Design review of a nanobody against elongation factor 1-beta

The target was elongation factor 1-beta from the Asgard group: MGEVLLVYEIRPETPEVTPKRLEELVRSKLPENVQMQDNPEEKPLFFGLVGIIGQFIIPEEDGAQDNLEDILNSIEEVSSIQMTFVTRL

The starting nanobody, numbered sequentially and not by an antibody scheme, was: EVQLVESGGGLVQPGRSLTLSCAASGFIFSKDIMGWYRQAPGKQRELVAAISDSYIGYADSVKGRFTISRDNAKNSIYLQMNSLRPEDTALYYCAALVIRKYDGGEYWGQGTQVTVSS

Backbone model:
């Protein structure tokens, strides 16, 4: 069974949520079958917020992308996410 | 499609007041962050004020003189600018960080000119 690479821009709720804190929070919620690449790129946003560009490897299975998105959106410090790239591996 | 349309710019004398408006379409406010940037001639675009449900912030240079407000029913934000100074002269841009749990983005308006001259 193949794997999928998903890339998300992950946006914080407030400027006090740092890129490093965002990464820590995301990693703490990921299931074992989801890999997040190291050292996500920081993305300056409007109004002094700084997001991260998270790269995730997940199983190519029905609902796997939706589950990842649900996990990311469950984090209180995350205001929104946007998929910027997807590809099969 | 998200669109932001500014209005209310003009020529005013120092010490006077002006209200800018920004009407948003293509989304309905939720957790979105909206605000104002400005760009004076020869300078970089700078943040003036921002507003969301949980946050209001101002640049130090405008604190106490400018007030940002939001009317969710009209899908609009406003910038009340009091005690205007010549250094407030700039092209003022409405900006939005549209926040949806699965999708969103950064959007600019076209800008409205404010000129403060003695």
């Amino acid at each position: 069974m193949g794997e999928v690479l998903l890339v998300y821009e992950i946006r914080p709720e407030t400027p006090e949520v740092t890129p490093k804190r965002l990464e820590e929070l995301v990693r703490s919620k990921l299931p074992e079958n989801v890999q997040m690449q190291d050292n996500p790129e920081e993305k300056p946003l409007f109004f002094g917020l700084v997001g991260i560009i998270g790269q995730f490897i997940i199983p190519e299975e029905d609902g796997a992308q939706d589950n990842l998105e649900d996990i990311l959106n469950s984090i209180e410090e995350v205001s929104s996410i946007q998929m910027t790239f997807v590809t099969r591996l | 499609e998200v669109q932001l349309v500014e209005s209310g710019g003009g020529l005013v004398q120092p010490g006077r007041s002006l209200t800018l408006s920004c009407a948003a379409s293509g989304f309905i406010f939720s957790k979105d962050i909206m605000g104002w940037y400005r760009q004076a001639p020869g300078k970089q675009r700078e943040l003036v004020a921002a507003i969301s449900d949980s946050y209001i912030g101002y640049a130090d240079s405008v604190k106490g003189r400018f007030t940002i407000s939001r009317d969710n029913a009209k899908n609009s934000i406003y910038l009340q600018m009091n005690s205007l100074r010549p250094e407030d002269t700039a092209l003022y841009y409405c900006a939005a960080l549209v926040i949806r749990k699965y999708d969103g983005g950064e959007y600019w308006g076209q800008g409205t000119q404010v000129t403060v001259s003695s």

Nothing was measured in an assay, so every structure and every effect on binding described here is a model's prediction.

Carrying Glu106 to Val in CDR3, the binder was predicted to interact with the target more weakly than the starting design, which remained the running best. The change replaced an acid with a small, branched hydrophobic side chain. Neither design could be placed reliably on the target, so contacts offered no explanation.

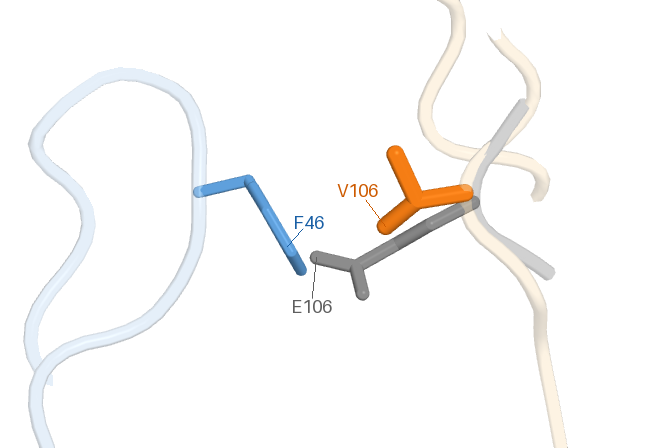
Glu106 to Val near target Phe46, with the old binder laid onto the new pose, the old side chain in gray, the new in orange and the target in blue. Dashes in these pictures mark polar contacts in a single prediction; some don't hold up in repeat predictions, and the text doesn't count them.

Given Gly105 to Tyr, the model expected diminished binding. A large aromatic ring in place of glycine could have restricted the shapes open to CDR3, but with no settled pose before or after, that was only a conjecture.

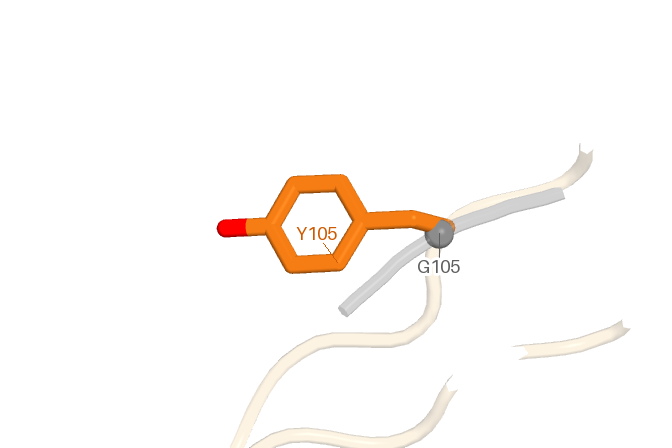
Gly105 to Tyr, with the old binder laid onto the new pose and no target residue close enough to draw.

By the model's reckoning, the Gly35 to Asn variant was a weaker binder than the running best. It added a polar amide in CDR1 where there had been no side chain. The binder's position remained uncertain, and the loss could not be traced to any contact.

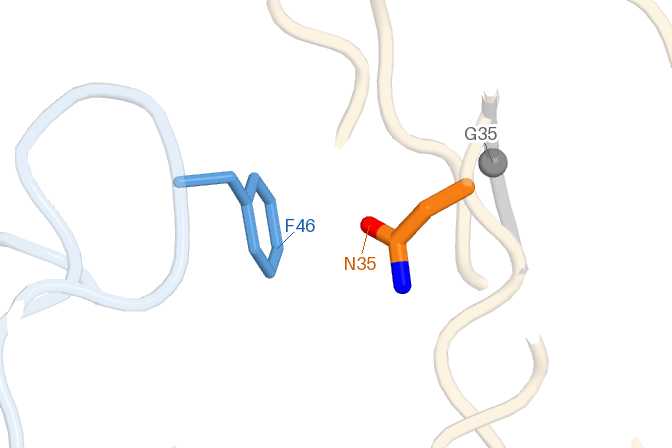
Gly35 to Asn near target Phe46, with the old binder laid onto the new pose.

With Ile99 to Ser in CDR3, the binder formed a stronger predicted interaction, and this variant became the running best. The model now settled on a pose, in which Ser99 just grazed target Ser79 and Ser80. A small hydroxyl side chain may have suited that polar stretch of strand better than isoleucine, although such light contact hardly explained the gain alone.

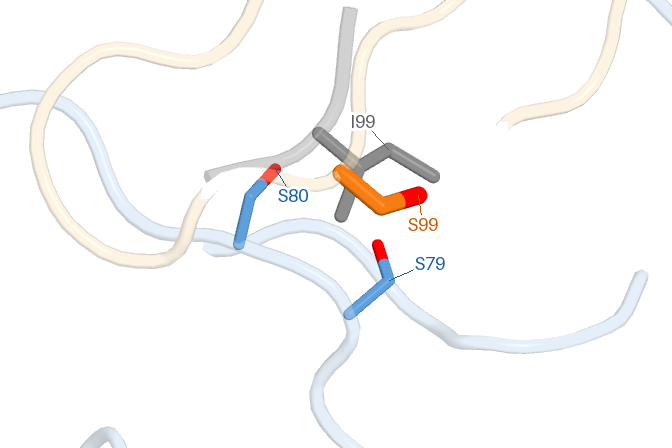
Ile99 to Ser beside target Ser79 and Ser80.

Given Ala96 to Leu in CDR3, binding was expected to weaken. The alanine had lain at the edge of contact with target Phe46 and Phe47, and with leucine the pose became uncertain again. Although leucine generally suits aromatic neighbours, there may have been too little room for it here.

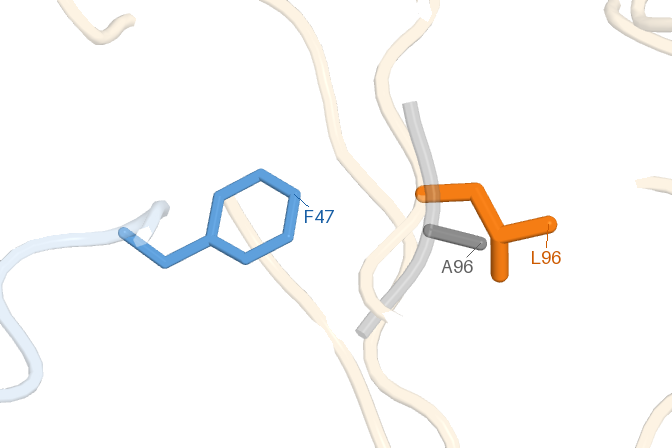
Ala96 to Leu near target Phe47.

The model rated a variant combining Arg100 to Pro, Glu106 to Asp and Tyr107 to Phe, all in CDR3, about as good a binder as the running best. Arg100 had only brushed target Ile81, whereas Pro100 rested against target Arg11 and Gln82, and the backbone of binder Val98 gained a hydrogen bond to that arginine. Asp106 still met target Phe46 but lacked the glutamate's hydrogen bond to its backbone and the contact with target Leu45. Either ring at binder position 107 merely skimmed Phe46. Gains and losses may have cancelled, and none of these changes was kept.

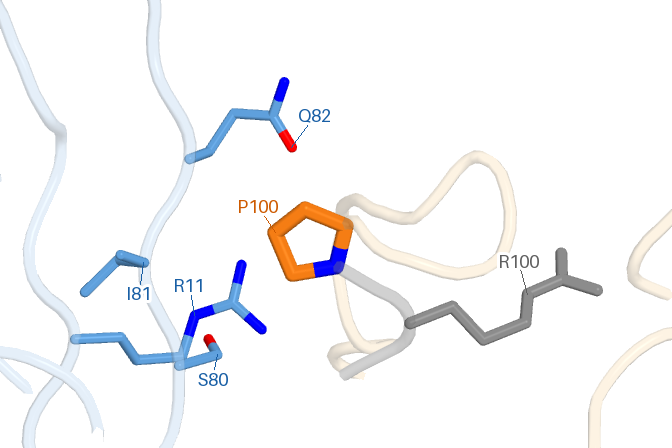
Arg100 to Pro among target Arg11, Ser80, Ile81 and Gln82, with the old binder laid onto the new pose.

Carrying Ala50 to Ile in CDR2, the binder roughly matched the running best in predicted strength. Both side chains lay against target Phe47. The position apparently tolerated more hydrophobic bulk without profiting from it, and the alanine stayed.

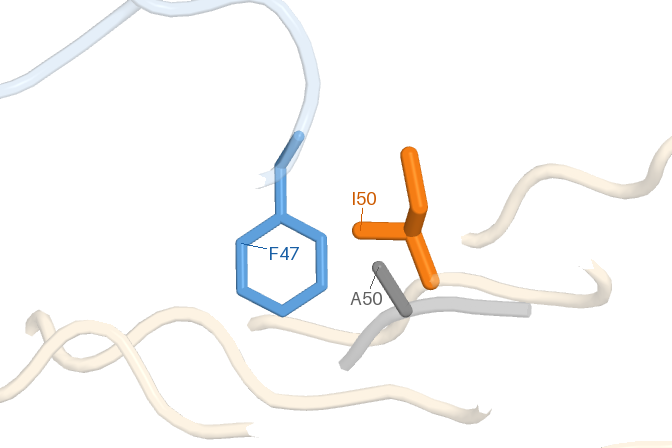
Ala50 to Ile beside target Phe47.

Given Gly105 to Pro, the model expected greatly diminished binding. The glycine had made only glancing contact with target Arg11, yet the proline variant had no dependable pose. Proline locks the backbone and removes its amide hydrogen, so a distorted CDR3 seemed a likelier cause than the loss of that contact.

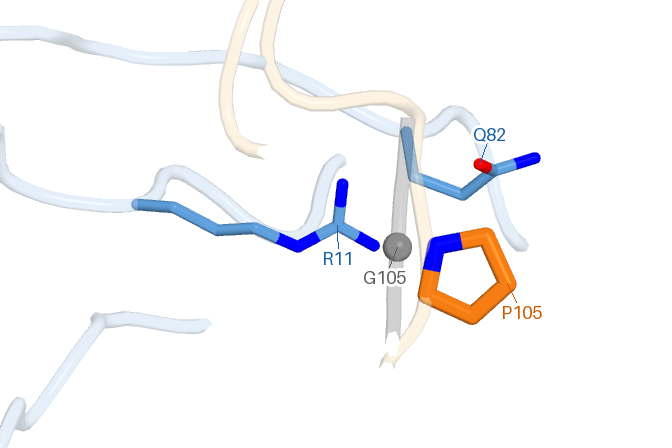
Gly105 to Pro near target Arg11 and Gln82, with the variant laid onto the earlier design's pose.

By the model's reckoning, the Gly105 to Thr variant bound about as well as the running best and was not adopted. The threonine had no consistent contact with the target, but the interface shifted elsewhere. Binder Tyr55, Leu97 and Tyr102 gained packing against target Glu16, Phe46 and Ile81, respectively, while binder Glu106 lost its hydrogen bond to the Phe46 backbone.

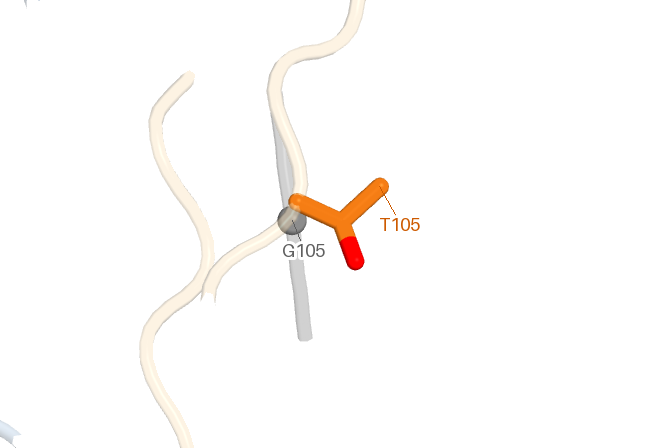
Gly105 to Thr, with the old binder laid onto the new pose and no target residue within drawing range.

With Ile33 to Leu in CDR1, Ser54 to Arg in CDR2 and Asp103 to Tyr in CDR3, the modelled interaction was stronger than that of the running best, and all three changes were carried forward. Leu33 kept the isoleucine's hydrophobic contacts with target Phe47 and Leu49. Where Ser54 had lacked a steady partner, the longer, positively charged Arg54 formed a salt bridge with target Glu13. Tyr103 lightly touched target Arg11 and Ser80, whereas the aspartate had grazed target Gln82.

Binder Tyr55, Leu97 and Tyr102 gained the same packing seen with Gly105 to Thr, and Glu106 lost the same hydrogen bond. That rearrangement had brought no benefit before, which made the salt bridge a plausible contributor, but no variant separated the three changes.

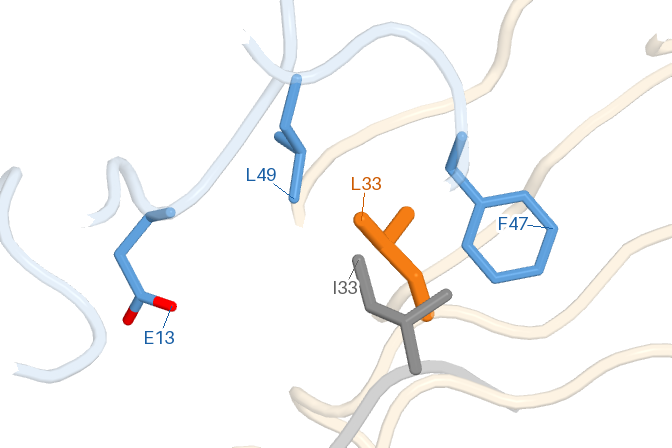
Ile33 to Leu with target Glu13, Phe47 and Leu49.

Given Gly105 to Asn, the model expected improved binding, and the change joined the running best. Neither residue held a lasting contact with the target in this background, so the contacts did not explain the result. Asparagine can adopt some of the backbone angles typical of glycine and may have steadied a turn in CDR3.

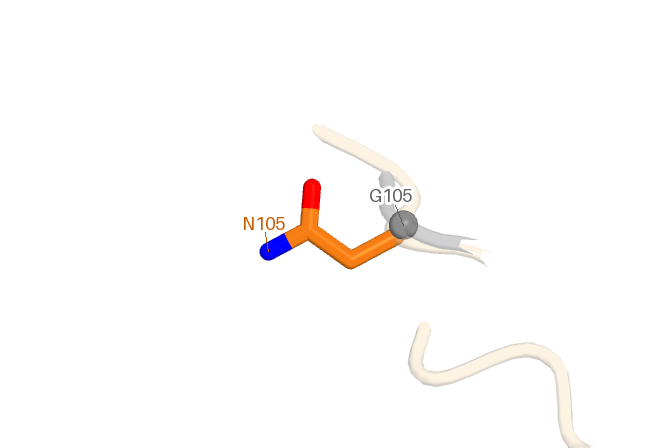
Gly105 to Asn, with no target residue near enough to show.

The Tyr55 to Arg variant was computed to be a far weaker binder than the running best. This CDR2 tyrosine had lain along target Thr14, Pro15 and Glu16, and without it the binder could not be placed with confidence. Arginine offered a charge complementary to Glu16, but the loop seemed to prefer a flat aromatic ring, a common partner for proline.

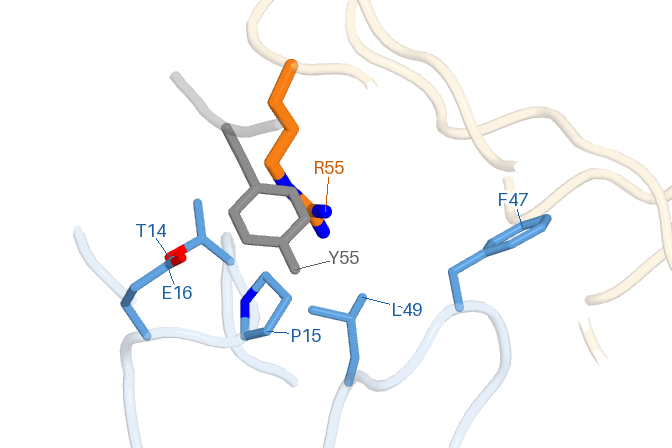
Tyr55 to Arg with target Thr14, Pro15, Glu16, Phe47 and Leu49.

Carrying Ala95 to Phe in CDR3, the binder formed a much weaker predicted interaction. The alanine's methyl group had nestled against target Phe46 and Phe47, and the variant had no reliable pose. A third ring probably crowded the space those two needed.

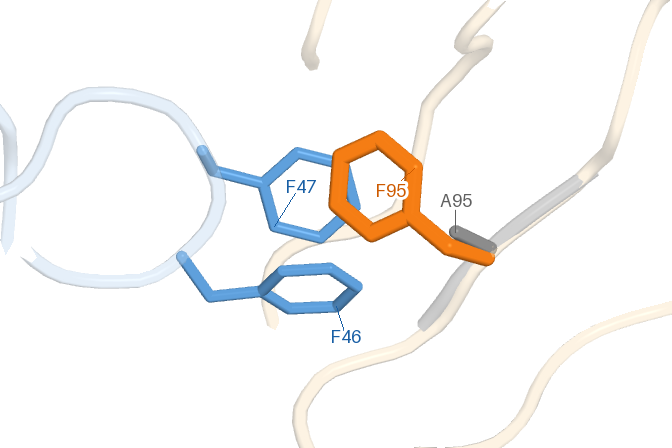
Ala95 to Phe beside target Phe46 and Phe47, with the variant laid onto the earlier design's pose.

Given Leu33 to Trp, the model expected binding to fall sharply. The tryptophan kept the contacts with target Phe47 and Leu49 and also reached target Pro15. Binder Tyr103 gained a backbone-to-backbone hydrogen bond with target Ile81, and binder Glu106 regained its bond to the backbone of target Phe46. However, binder Tyr37 and Leu97 lost their packing against Phe46, and binder Tyr55 came away from target Thr14. The bulky indole may have shifted the binder, costing packing that mattered more than the new bonds.

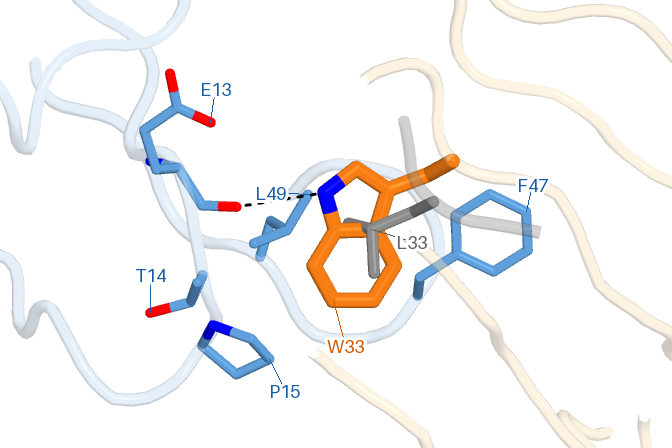
Leu33 to Trp among target Glu13, Thr14, Pro15, Phe47 and Leu49.

By the model's reckoning, the Glu106 to Trp variant bound far more weakly than the running best. The glutamate had rested against target Phe46, whereas tryptophan left the pose unresolved. As at binder position 95, a large ring beside the target's phenylalanines was probably too much bulk.

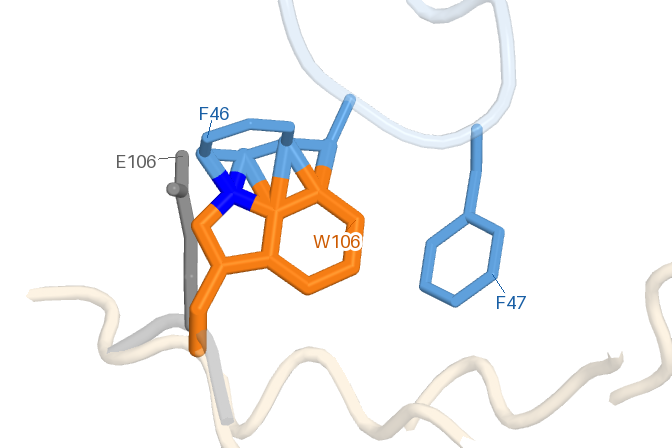
Glu106 to Trp near target Phe46 and Phe47.

With Glu106 to Thr, the predicted interaction about equalled that of the running best, which kept its glutamate. Threonine preserved the contact with target Phe46, suggesting that the negative charge was dispensable. The similarly sized valine had fared worse, so polarity may have mattered, though valine was tried only in the starting design.

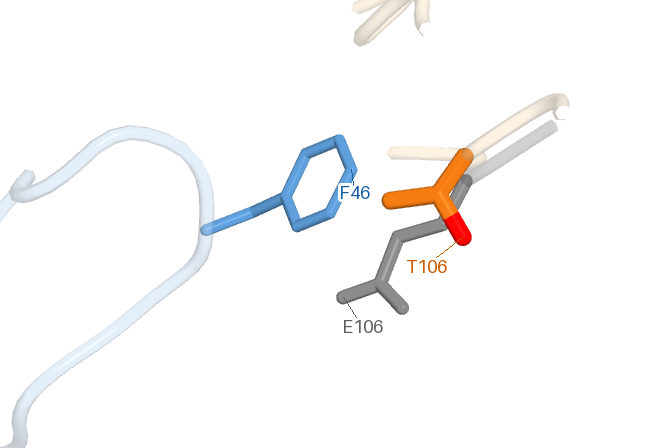
Glu106 to Thr beside target Phe46.

Given Gly35 to Ala, Arg54 to Phe and Tyr102 to Phe together, one in each CDR, the model expected much poorer binding. Gly35 had been just within reach of target Phe47, Arg54 had paired with target Glu13, and Tyr102 had packed against target Glu69 and Ile81 while hydrogen bonding to target Asn73. The variant had no trustworthy pose. The added methyl, the missing charge or the missing hydroxyl could each have contributed, and their effects could not be told apart.

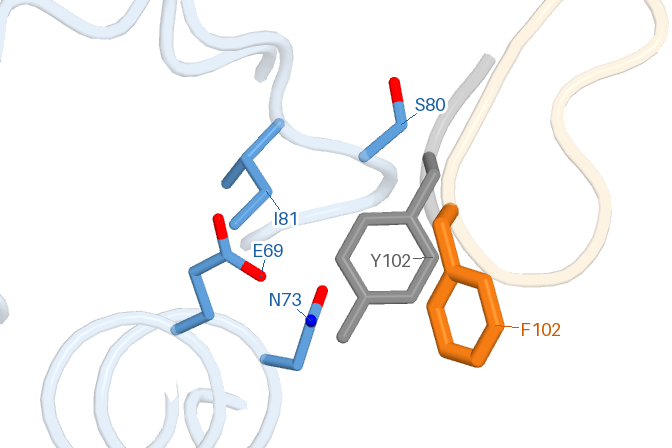
Tyr102 to Phe with target Glu69, Asn73, Ser80 and Ile81, the variant laid onto the earlier design's pose.

The model rated the Gly104 to Ala variant a stronger binder than the running best, and the change was kept. This CDR3 glycine had only skimmed target Arg11, while the alanine packed against it. The methyl group likely gave the arginine's long side chain a surface to rest on, and may also have stiffened the loop.

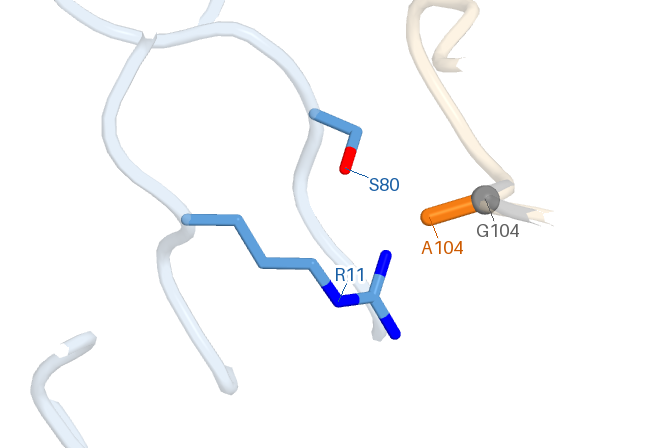
Gly104 to Ala beside target Arg11 and Ser80.

The best design overall carried Ile33 to Leu, Ser54 to Arg, Ile99 to Ser, Asp103 to Tyr, Gly104 to Ala and Gly105 to Asn. It had a confidently modelled interface and was predicted to bind far better than the starting design.

Its sequence was: EVQLVESGGGLVQPGRSLTLSCAASGFIFSKDLMGWYRQAPGKQRELVAAISDRYIGYADSVKGRFTISRDNAKNSIYLQMNSLRPEDTALYYCAALVSRKYYANEYWGQGTQVTVSS

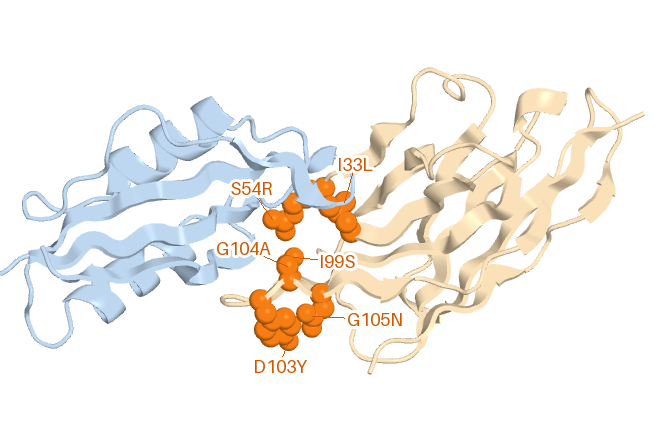
The whole final complex, with the target in pale blue, the binder in pale orange and the side chains that differ from the start as orange spheres.

The predictions favored a binder that fitted closely around target Phe46 and Phe47. Binder Tyr37, Ala95 and Leu97 met both rings, with Tyr37 also hydrogen bonding to the Phe47 backbone. Binder Leu33, Leu47 and Ala50 covered target Phe47, and binder Glu106 and Trp108 flanked target Phe46. The aromatic partners there came from the framework, while the CDRs did best with a medium aliphatic side chain at 33, alanines at 95 and 96, and a modest polar one at 106.

Beyond that core, the model favored an aromatic ring at binder position 55 against target Thr14 to Glu16. Binder Arg54 was retained, though in the final complex it lay against Thr14 without the earlier salt bridge. In CDR3, binder Lys101 and Tyr102 engaged target Asn73 and Ile81 through packing and hydrogen bonds, and the preferred neighbours were compact: serine at 99, alanine at 104 and asparagine at 105. The predictions argued most strongly against large rings at binder positions 33, 95 and 106, arginine at 55, proline at 105, and the combined changes at 35, 54 and 102.